Side-chain substitutions in a minibinder for ribonuclease HII

The target is bacterial ribonuclease HII.

Target sequence: MPGRVRRLARSPAPRRRAGGGSGDRACAAGARSWAPAVIAGVDEAGRGPLAGPVVAAAVVLSPTRTLLGLADSKRLTAPRRARLHTEILATALAYGVGIASVEEIDALNILQATLLAMQRAVWALSPPPEEVLVDGLHTPALACRARAIVRGDSSEPAIMAASILAKVTRDALMDELDARHPEFGFGRHRGYGTAAHLVALRVHGPCPAHRRSFRPVREWCRD

Starting minibinder sequence: MSLSPREQFEKAYEEYERNGKTLLAFVPFQAKISKVLKKLNKNDPEEFKKIHKKYGAVFFARFQ

Predicted complex (target, then binder):
Amino acid sequence: MPGRVRRLARSPAPRRRAGGGSGDRACAAGARSWAPAVIAGVDEAGRGPLAGPVVAAAVVLSPTRTLLGLADSKRLTAPRRARLHTEILATALAYGVGIASVEEIDALNILQATLLAMQRAVWALSPPPEEVLVDGLHTPALACRARAIVRGDSSEPAIMAASILAKVTRDALMDELDARHPEFGFGRHRGYGTAAHLVALRVHGPCPAHRRSFRPVREWCRD
Amino acid sequence: MSLSPREQFEKAYEEYERNGKTLLAFVPFQAKISKVLKKLNKNDPEEFKKIHKKYGAVFFARFQ
């Protein structure tokens, strides 16, 4: 069954140049393409955790295939988020994932590492987008137009989809880290500074996945 | 030592494949190719497009 297209983003249909009476002369005179702009939404996951990389995602949604239940991705249960993730991968026109490593977070800082991850996510898109809508206050350096959308993960469907892709991807990455370093509970707390995580950090010391520049880890590190 | 940008990408990709294409293996792979691809996009956009075309399905998020 074909899905329904949600029309959330751009202004009404491309302008038509009026000429000599009616409004459609431009098509006859070799006018530019009237195709809609390719717009990606961008969001990240994992700025706050004490361990693991930061992950960004970029998504170009299909204008003709509807994704049900995208609103307010922050309130999704894990099973619903997983179902939407699968549907995003099946229906999006393009998506990309960008990651900034723990080493990059420590060398730069979390803001710059997040922007780097976002840049990598957009660069993974094919074809390249004409415009990018980025959740939050900051945009990465890109070759195309970029706009910061405050709370865009609550208002822009492409950003909502990017939020889901980033979260699911980072959670899977933390599951892999949990298998490699089972003593910290990364599969449960995803690297956040829960009481259980801080106890484990005190008992075992940091592992290579810990962000040594972050205060709790920095205070427990032995130089 | 004097690998072309495409050869650098292909070597990194082969290593990523040998490491099982896990998300953990993708982290260093993407970091290595980011520098190569950023330079290519600036200095040789046609070669950048060829890499996207050939390898677009690898975490460059191509959808079939």

All structures and effects on binding described here are computed with a model rather than measured.

1. The first variant carries A61M, in helix 3 of the binder, and is predicted to be neutral. Ala61 has no consistent contact with the target, whereas the longer methionine reaches target Val97. At the same time, binder Ser34 stops packing against target Arg120, and binder Phe63 leaves target Leu89. The new hydrophobic contact may simply be offset by these losses. The starting design remains the parent sequence, the one on which the next variant is built.

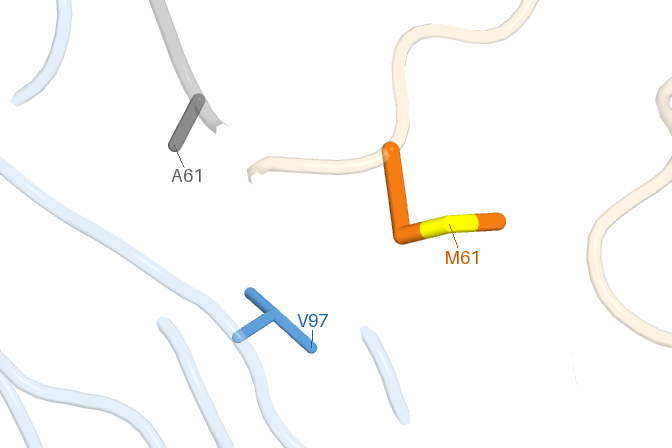
A61M near target Val97, with the old binder laid onto the new pose; the old side chain is gray, the new one orange and the target residue blue. Throughout, dashed lines are the polar contacts of just the one model drawn; the text follows the consensus of the predictions, so the two can differ.

2. With Q30I, in helix 2, the modelled interface deteriorates sharply. In the parent sequence, Gln30 hydrogen-bonds to the backbone of target Val97 and Ile99 and lies against Gly98 and Arg120. The variant cannot be placed reliably on the target, so its contacts cannot be compared. A likely explanation is that the backbone of this target strand needs a polar partner, which a glutamine amide supplies and a hydrocarbon side chain cannot. Gln30 is kept.

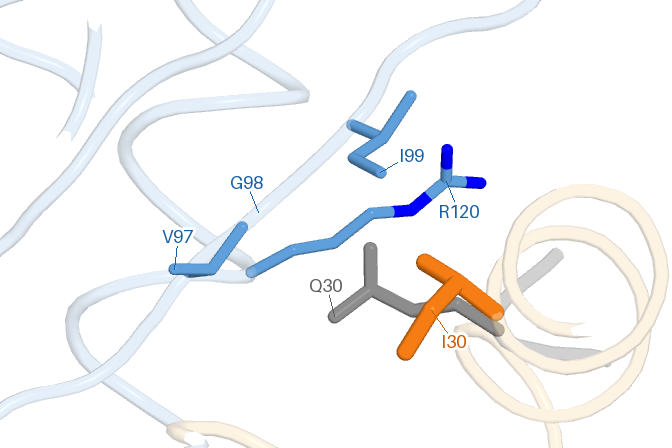
Q30I, with the variant laid onto the earlier design's pose beside target Val97, Gly98, Ile99 and Arg120.

3. Q30S puts a small polar residue at the same position and is predicted to be strongly deleterious. The binder shifts, and Ser30 hydrogen-bonds to target Gln119 instead of the strand. Binder Ser34 also loses its hydrogen bond to target Arg120, and binder Phe63 its contact with target Leu89. Polarity alone therefore seems insufficient: serine lacks both the reach of glutamine and its separate donor and acceptor groups. The parent sequence is unchanged.

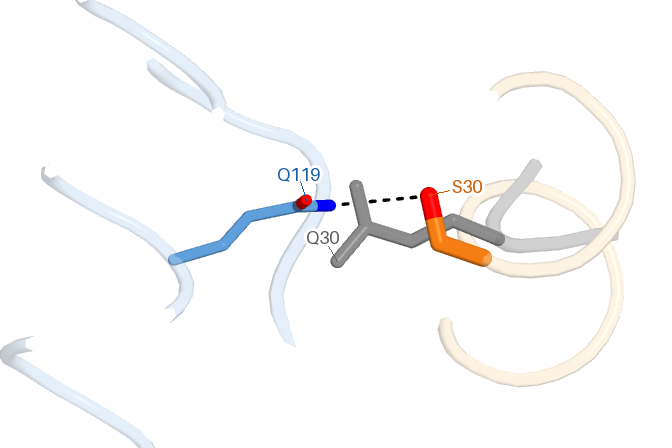
Q30S and target Gln119, with the old binder laid onto the new pose.

4. When L24N is introduced into helix 2, computed binding goes down steeply. Leu24 rests against target Leu173, Glu176 and Leu177, and its backbone hydrogen-bonds to Glu176; Asn24 only grazes Leu173 and Glu176. The binder shifts, losing the backbone bond from its Leu23 to Glu176 and the contacts of its Val27 and Phe63 with target Ser101 and Leu89. New contacts, from binder His52 to target Pro128 and binder Phe59 to target Trp123, do not make up the difference. The target's leucines probably need a nonpolar neighbor, and Leu24 stays.

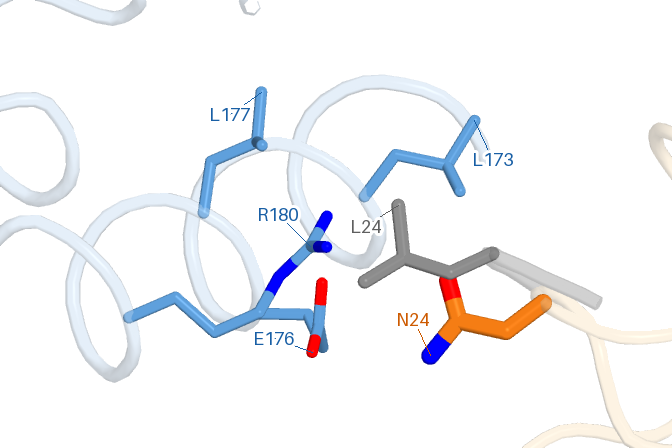
L24N beside target Leu173, Glu176, Leu177 and Arg180.

5. F60N and F63V are made together in helix 3, and the modelled interface improves. Phe60 contacts only target Ala124. Asn60 keeps that contact, adds Gly96 and hydrogen-bonds to the backbone of target Tyr95 and Val97. Binder position 63, meanwhile, exchanges target Leu89 for His85 and Leu165. An amide may suit the strand backbone better than a phenyl ring, and valine may fit its surroundings more easily, but neither substitution is tested alone, so neither can be given the credit. Both enter the parent sequence.

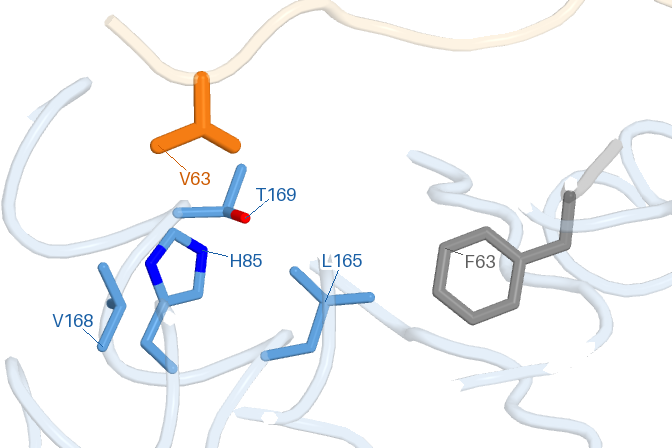
F63V among target His85, Leu165, Val168 and Thr169, with the old binder laid onto the new pose.

6. L24N, now made in the new parent sequence, is predicted to impair binding. Here Leu24 contacts target Leu173, Glu176, Leu177 and Arg180. Asn24 retains the backbone hydrogen bond to Glu176 but none of the packing, and neighboring binder Leu23 loses its own backbone bond to that residue. Binder His52 gains a contact with target Ser126. The penalty is smaller than in variant 4, but both results suggest that the nonpolar side chain matters. The substitution is discarded.

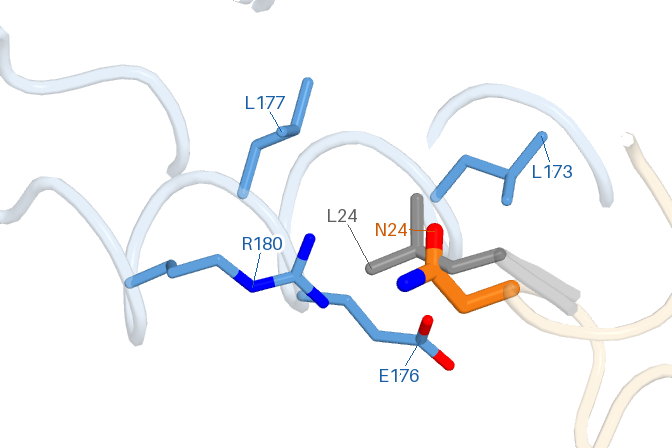
L24N in the new parent sequence, with target Leu173, Glu176, Leu177 and Arg180.

7. The helix 2 substitution S34F is predicted to be beneficial. Ser34 touches and hydrogen-bonds to target Arg120. Phe34 gives up the hydrogen bond but spreads across Gln119, Arg120 and Trp123 on the target helix. Binder Asn41 and Phe48 also come into contact with Trp123, while binder His52 loses a hydrogen bond to the backbone of target Leu125 and binder Phe59 leaves target Ala124. Burying a ring against tryptophan and the aliphatic parts of long polar side chains is plausibly worth more than the serine's bond. S34F is carried forward.

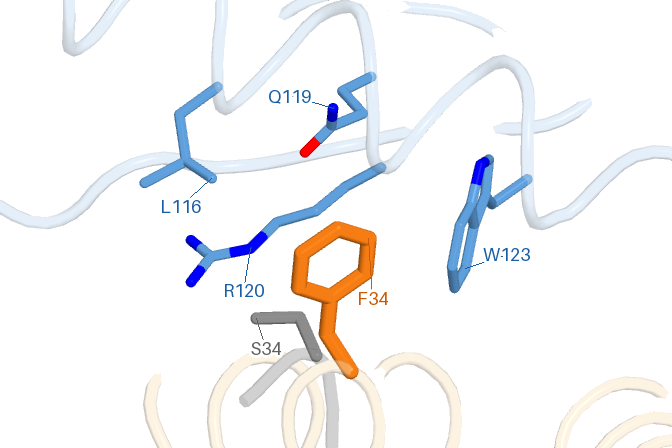
S34F with target Leu116, Gln119, Arg120 and Trp123.

8. Combining L23I with L24E sends computed binding down by a large margin. Ile23 preserves the leucine's contacts with target Ala172 and Leu173 and its backbone bond to Glu176, and adds packing against Thr169 and Glu176. Glu24 keeps its backbone bond and forms a salt bridge with target Arg180, but it loses Leu173 and Leu177 and brings a negative charge close to Glu176. Binder Asn41 also leaves target Trp123. Lost hydrophobic packing and charge repulsion could outweigh the salt bridge, although a cost from L23I cannot be excluded. Neither substitution is retained.

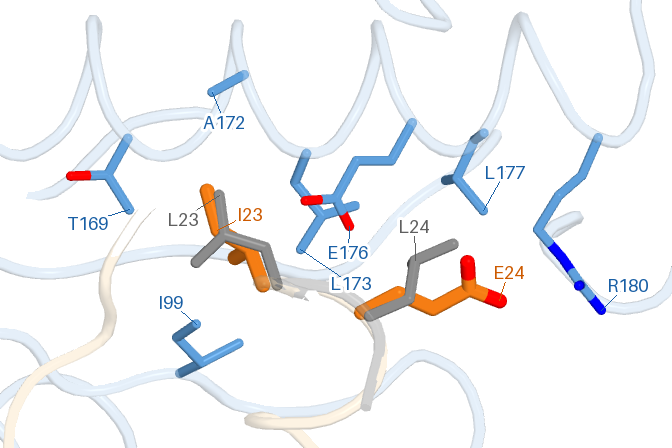
L23I and L24E with target residues including Thr169, Ala172, Leu173, Glu176, Leu177 and Arg180.

9. The pair T22K and L23R is predicted to impair binding severely. Thr22, in a binder loop, only brushes target Glu176, and Lys22 finds no lasting partner. Leu23 sits against target Ala172 and Leu173, with a backbone bond to Glu176. In the variant the binder docks differently, and Arg23 forms a salt bridge with target Glu104 while lying near the like charge of target Arg120. The loss of a nonpolar anchor may explain the rearrangement, though the two substitutions are not separated. The parent sequence stands.

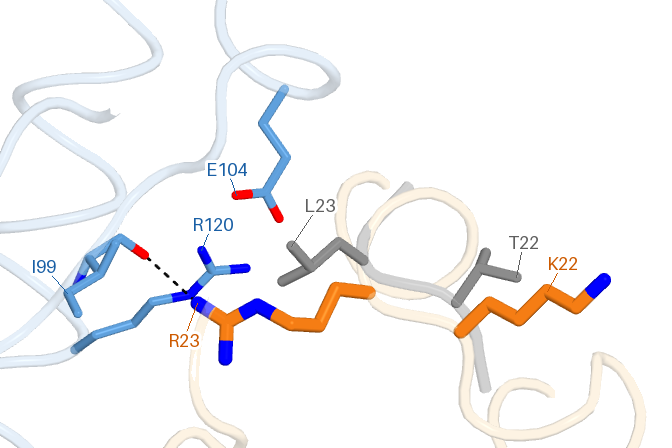
T22K and L23R with target Ile99, Glu104 and Arg120, the old binder being laid onto the new pose.

10. Q30S is tested in the current parent sequence, and the modelled interface deteriorates markedly. Ser30 makes only marginal contact with target Ile99, without the glutamine's hydrogen bonds to the Val97 and Ile99 backbone or its packing against Gly98 and Arg120. Binder Val63 gains contacts with target His85 and Thr169, but these do not compensate. The substitutions adopted since variant 3 apparently leave the binder still dependent on Gln30, which is kept.

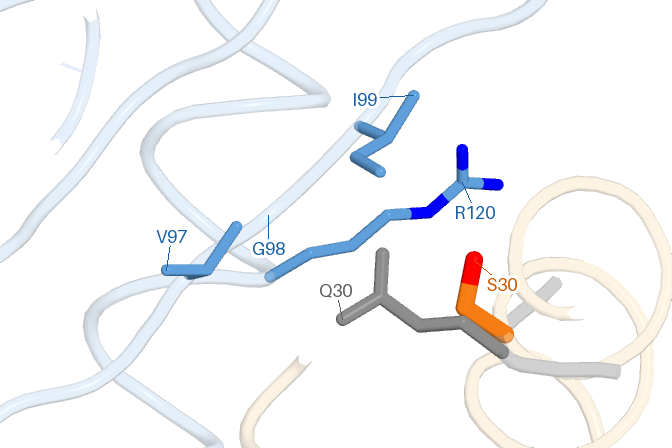
Q30S beside target Val97, Gly98, Ile99 and Arg120.

11. With F59H, in helix 3, computed binding goes up. Phe59 lies along target Tyr95, Gly96 and Val97. His59 still covers Tyr95 and Gly96, reaches Ala124 and hydrogen-bonds to the Val97 backbone. Elsewhere, binder Tyr55 meets target Ala124, binder Val63 meets Val97, and binder Gln64 hydrogen-bonds to Tyr95. Histidine probably suits this site because it remains a flat ring while offering a polar nitrogen to the strand. F59H joins the parent sequence.

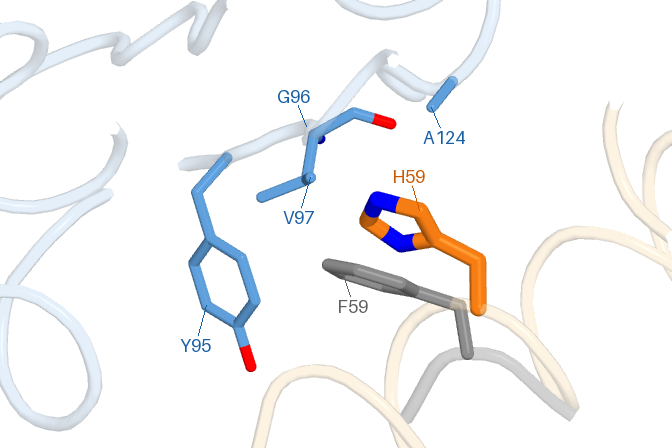
F59H with target Tyr95, Gly96, Val97 and Ala124.

12. N41W, in helix 2, leaves computed binding essentially unchanged. Asn41 already touches target Trp123, and Trp41 maintains that contact while extending to target Ala143. The contacts do not explain why the added packing brings no gain, though the position may be too peripheral to matter much. The parent sequence keeps Asn41.

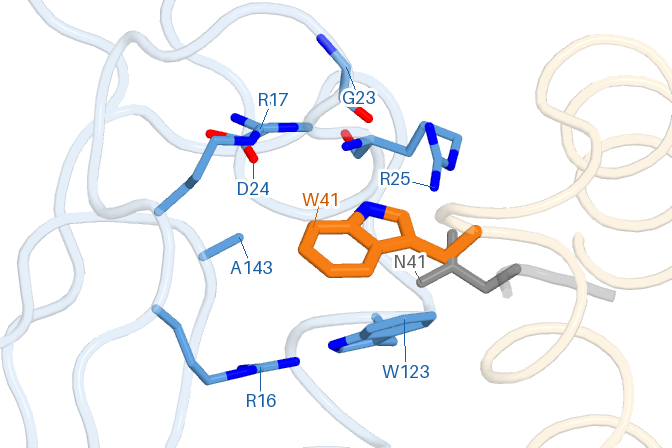
N41W with target Trp123 and Ala143, along with Arg16, Arg17, Gly23, Asp24 and Arg25.

13. The next variant combines F34V in helix 2 with H52I in helix 3 and is predicted to be highly deleterious. In the parent sequence, Phe34 covers target Leu116, Gln119, Arg120 and Trp123, while His52 hydrogen-bonds to the Trp123 backbone. No dependable binding arrangement emerges for the variant. Valine is presumably too small to replace the ring, and an isoleucine side chain cannot form the hydrogen bond; either change, or both, could be responsible. Phe34 and His52 remain.

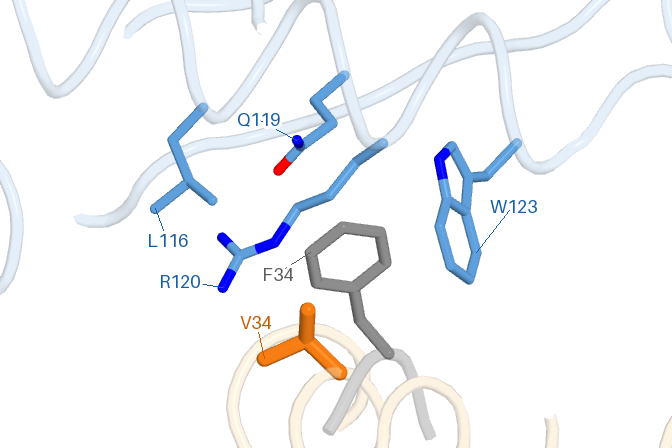
F34V near target Leu116, Gln119, Arg120 and Trp123, with the variant laid onto the earlier design's pose.

14. On substituting Q30D, computed binding goes down sharply. Asp30 only skims target Gly98, Ile99 and Arg120, and the hydrogen bonds to the Val97 and Ile99 backbone disappear. Binder His59 gains packing against Val97, while binder Leu23 loses target Thr169. Aspartate is shorter than glutamine, has no side-chain donor when ionized, and forms no salt bridge with Arg120 here. Together with the isoleucine and serine variants, this suggests that the site needs both the length and the amide of Gln30, which is again retained.

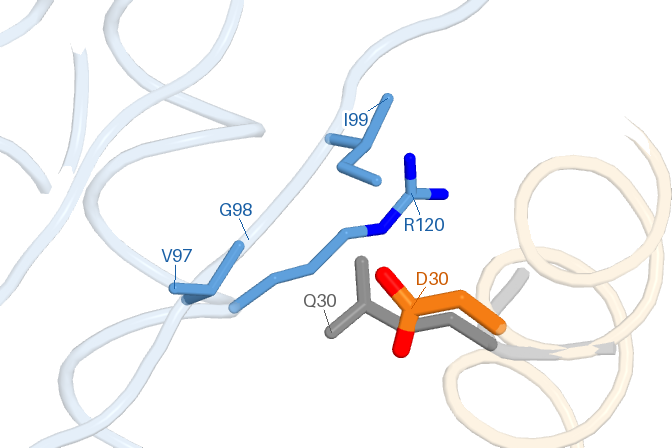
Q30D beside target Val97, Gly98, Ile99 and Arg120.

15. N41H is predicted to be neutral. His41 lies against target Trp123 just as Asn41 does. Since asparagine, tryptophan and histidine perform about equally, this binder position appears tolerant of differences in size and polarity. The substitution is not adopted.

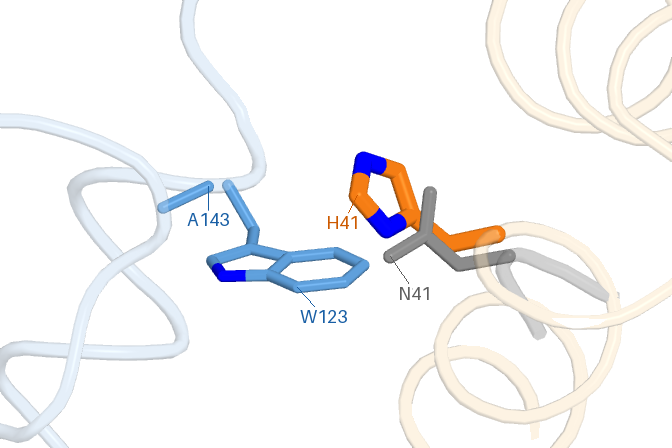
N41H with target Trp123 and Ala143.

16. With Q64M, at the binder's C terminus, the modelled interface neither improves nor deteriorates appreciably. Gln64 hydrogen-bonds to target Tyr95, whereas Met64 makes only glancing contact with Leu89 and Tyr95. That bond seems to contribute little, perhaps because a chain end is mobile and water competes for its polar groups. Gln64 stays in the parent sequence.

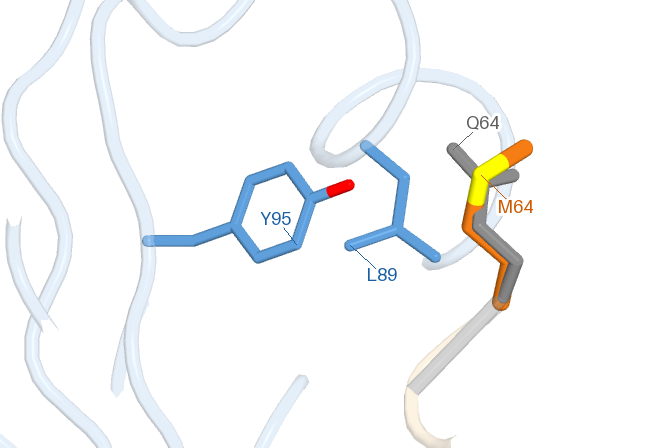
Q64M near target Leu89 and Tyr95.

The best design overall is variant 11, which carries S34F, F59H, F60N and F63V. Its interface is modelled with confidence, and its predicted binding is far better than that of the starting design.

Final sequence: MSLSPREQFEKAYEEYERNGKTLLAFVPFQAKIFKVLKKLNKNDPEEFKKIHKKYGAVHNARVQ

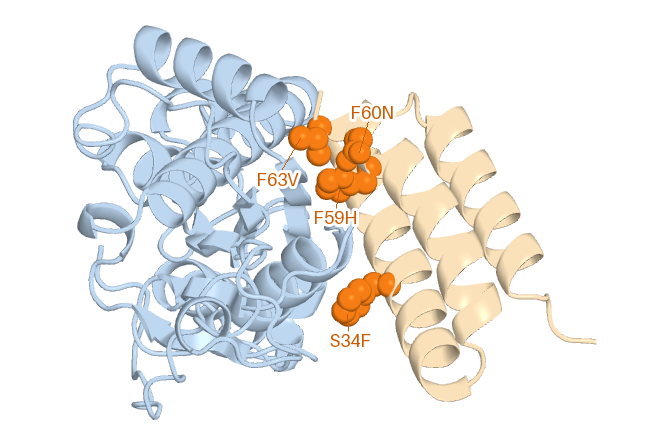
The final complex, with the target in pale blue, the binder in pale orange and the side chains that differ from the start as orange spheres.

The predictions favor a binder that offers neutral hydrogen-bonding groups to the backbone of the target strand from Tyr95 to Ile99. Glutamine at binder position 30 is the clearest requirement, and histidine is preferred to phenylalanine at position 59. Binder Asn60 and Val63 are favored as a pair, although in the final model Asn60 only rests against target Tyr95, without its earlier hydrogen bonds, and Val63 contacts target Leu89, Tyr95 and Val97.

On the target's helices, the predictions favor nonpolar packing. Binder Leu23 and Leu24 cover the patch around target Leu173 and Leu177 while their backbone bonds to Glu176, and nearby binder Val27 lies against target Ile99 and Ser101. A large aromatic side chain, phenylalanine, suits binder position 34, where it spans target Leu116 to Trp123. Binder Leu37, Lys38 and Phe48 also surround that tryptophan, and binder His52 bonds to its backbone.

Binder positions 41, 61 and 64 tolerate the substitutions tried but show no predicted gain. The changes to avoid are a shorter or nonpolar residue at 30, asparagine at 24 and, on the evidence of paired substitutions only, charges at 22 to 24 or the joint loss of Phe34 and His52. In these models, a new salt bridge does not rescue a variant that gives up hydrophobic packing around target Leu173.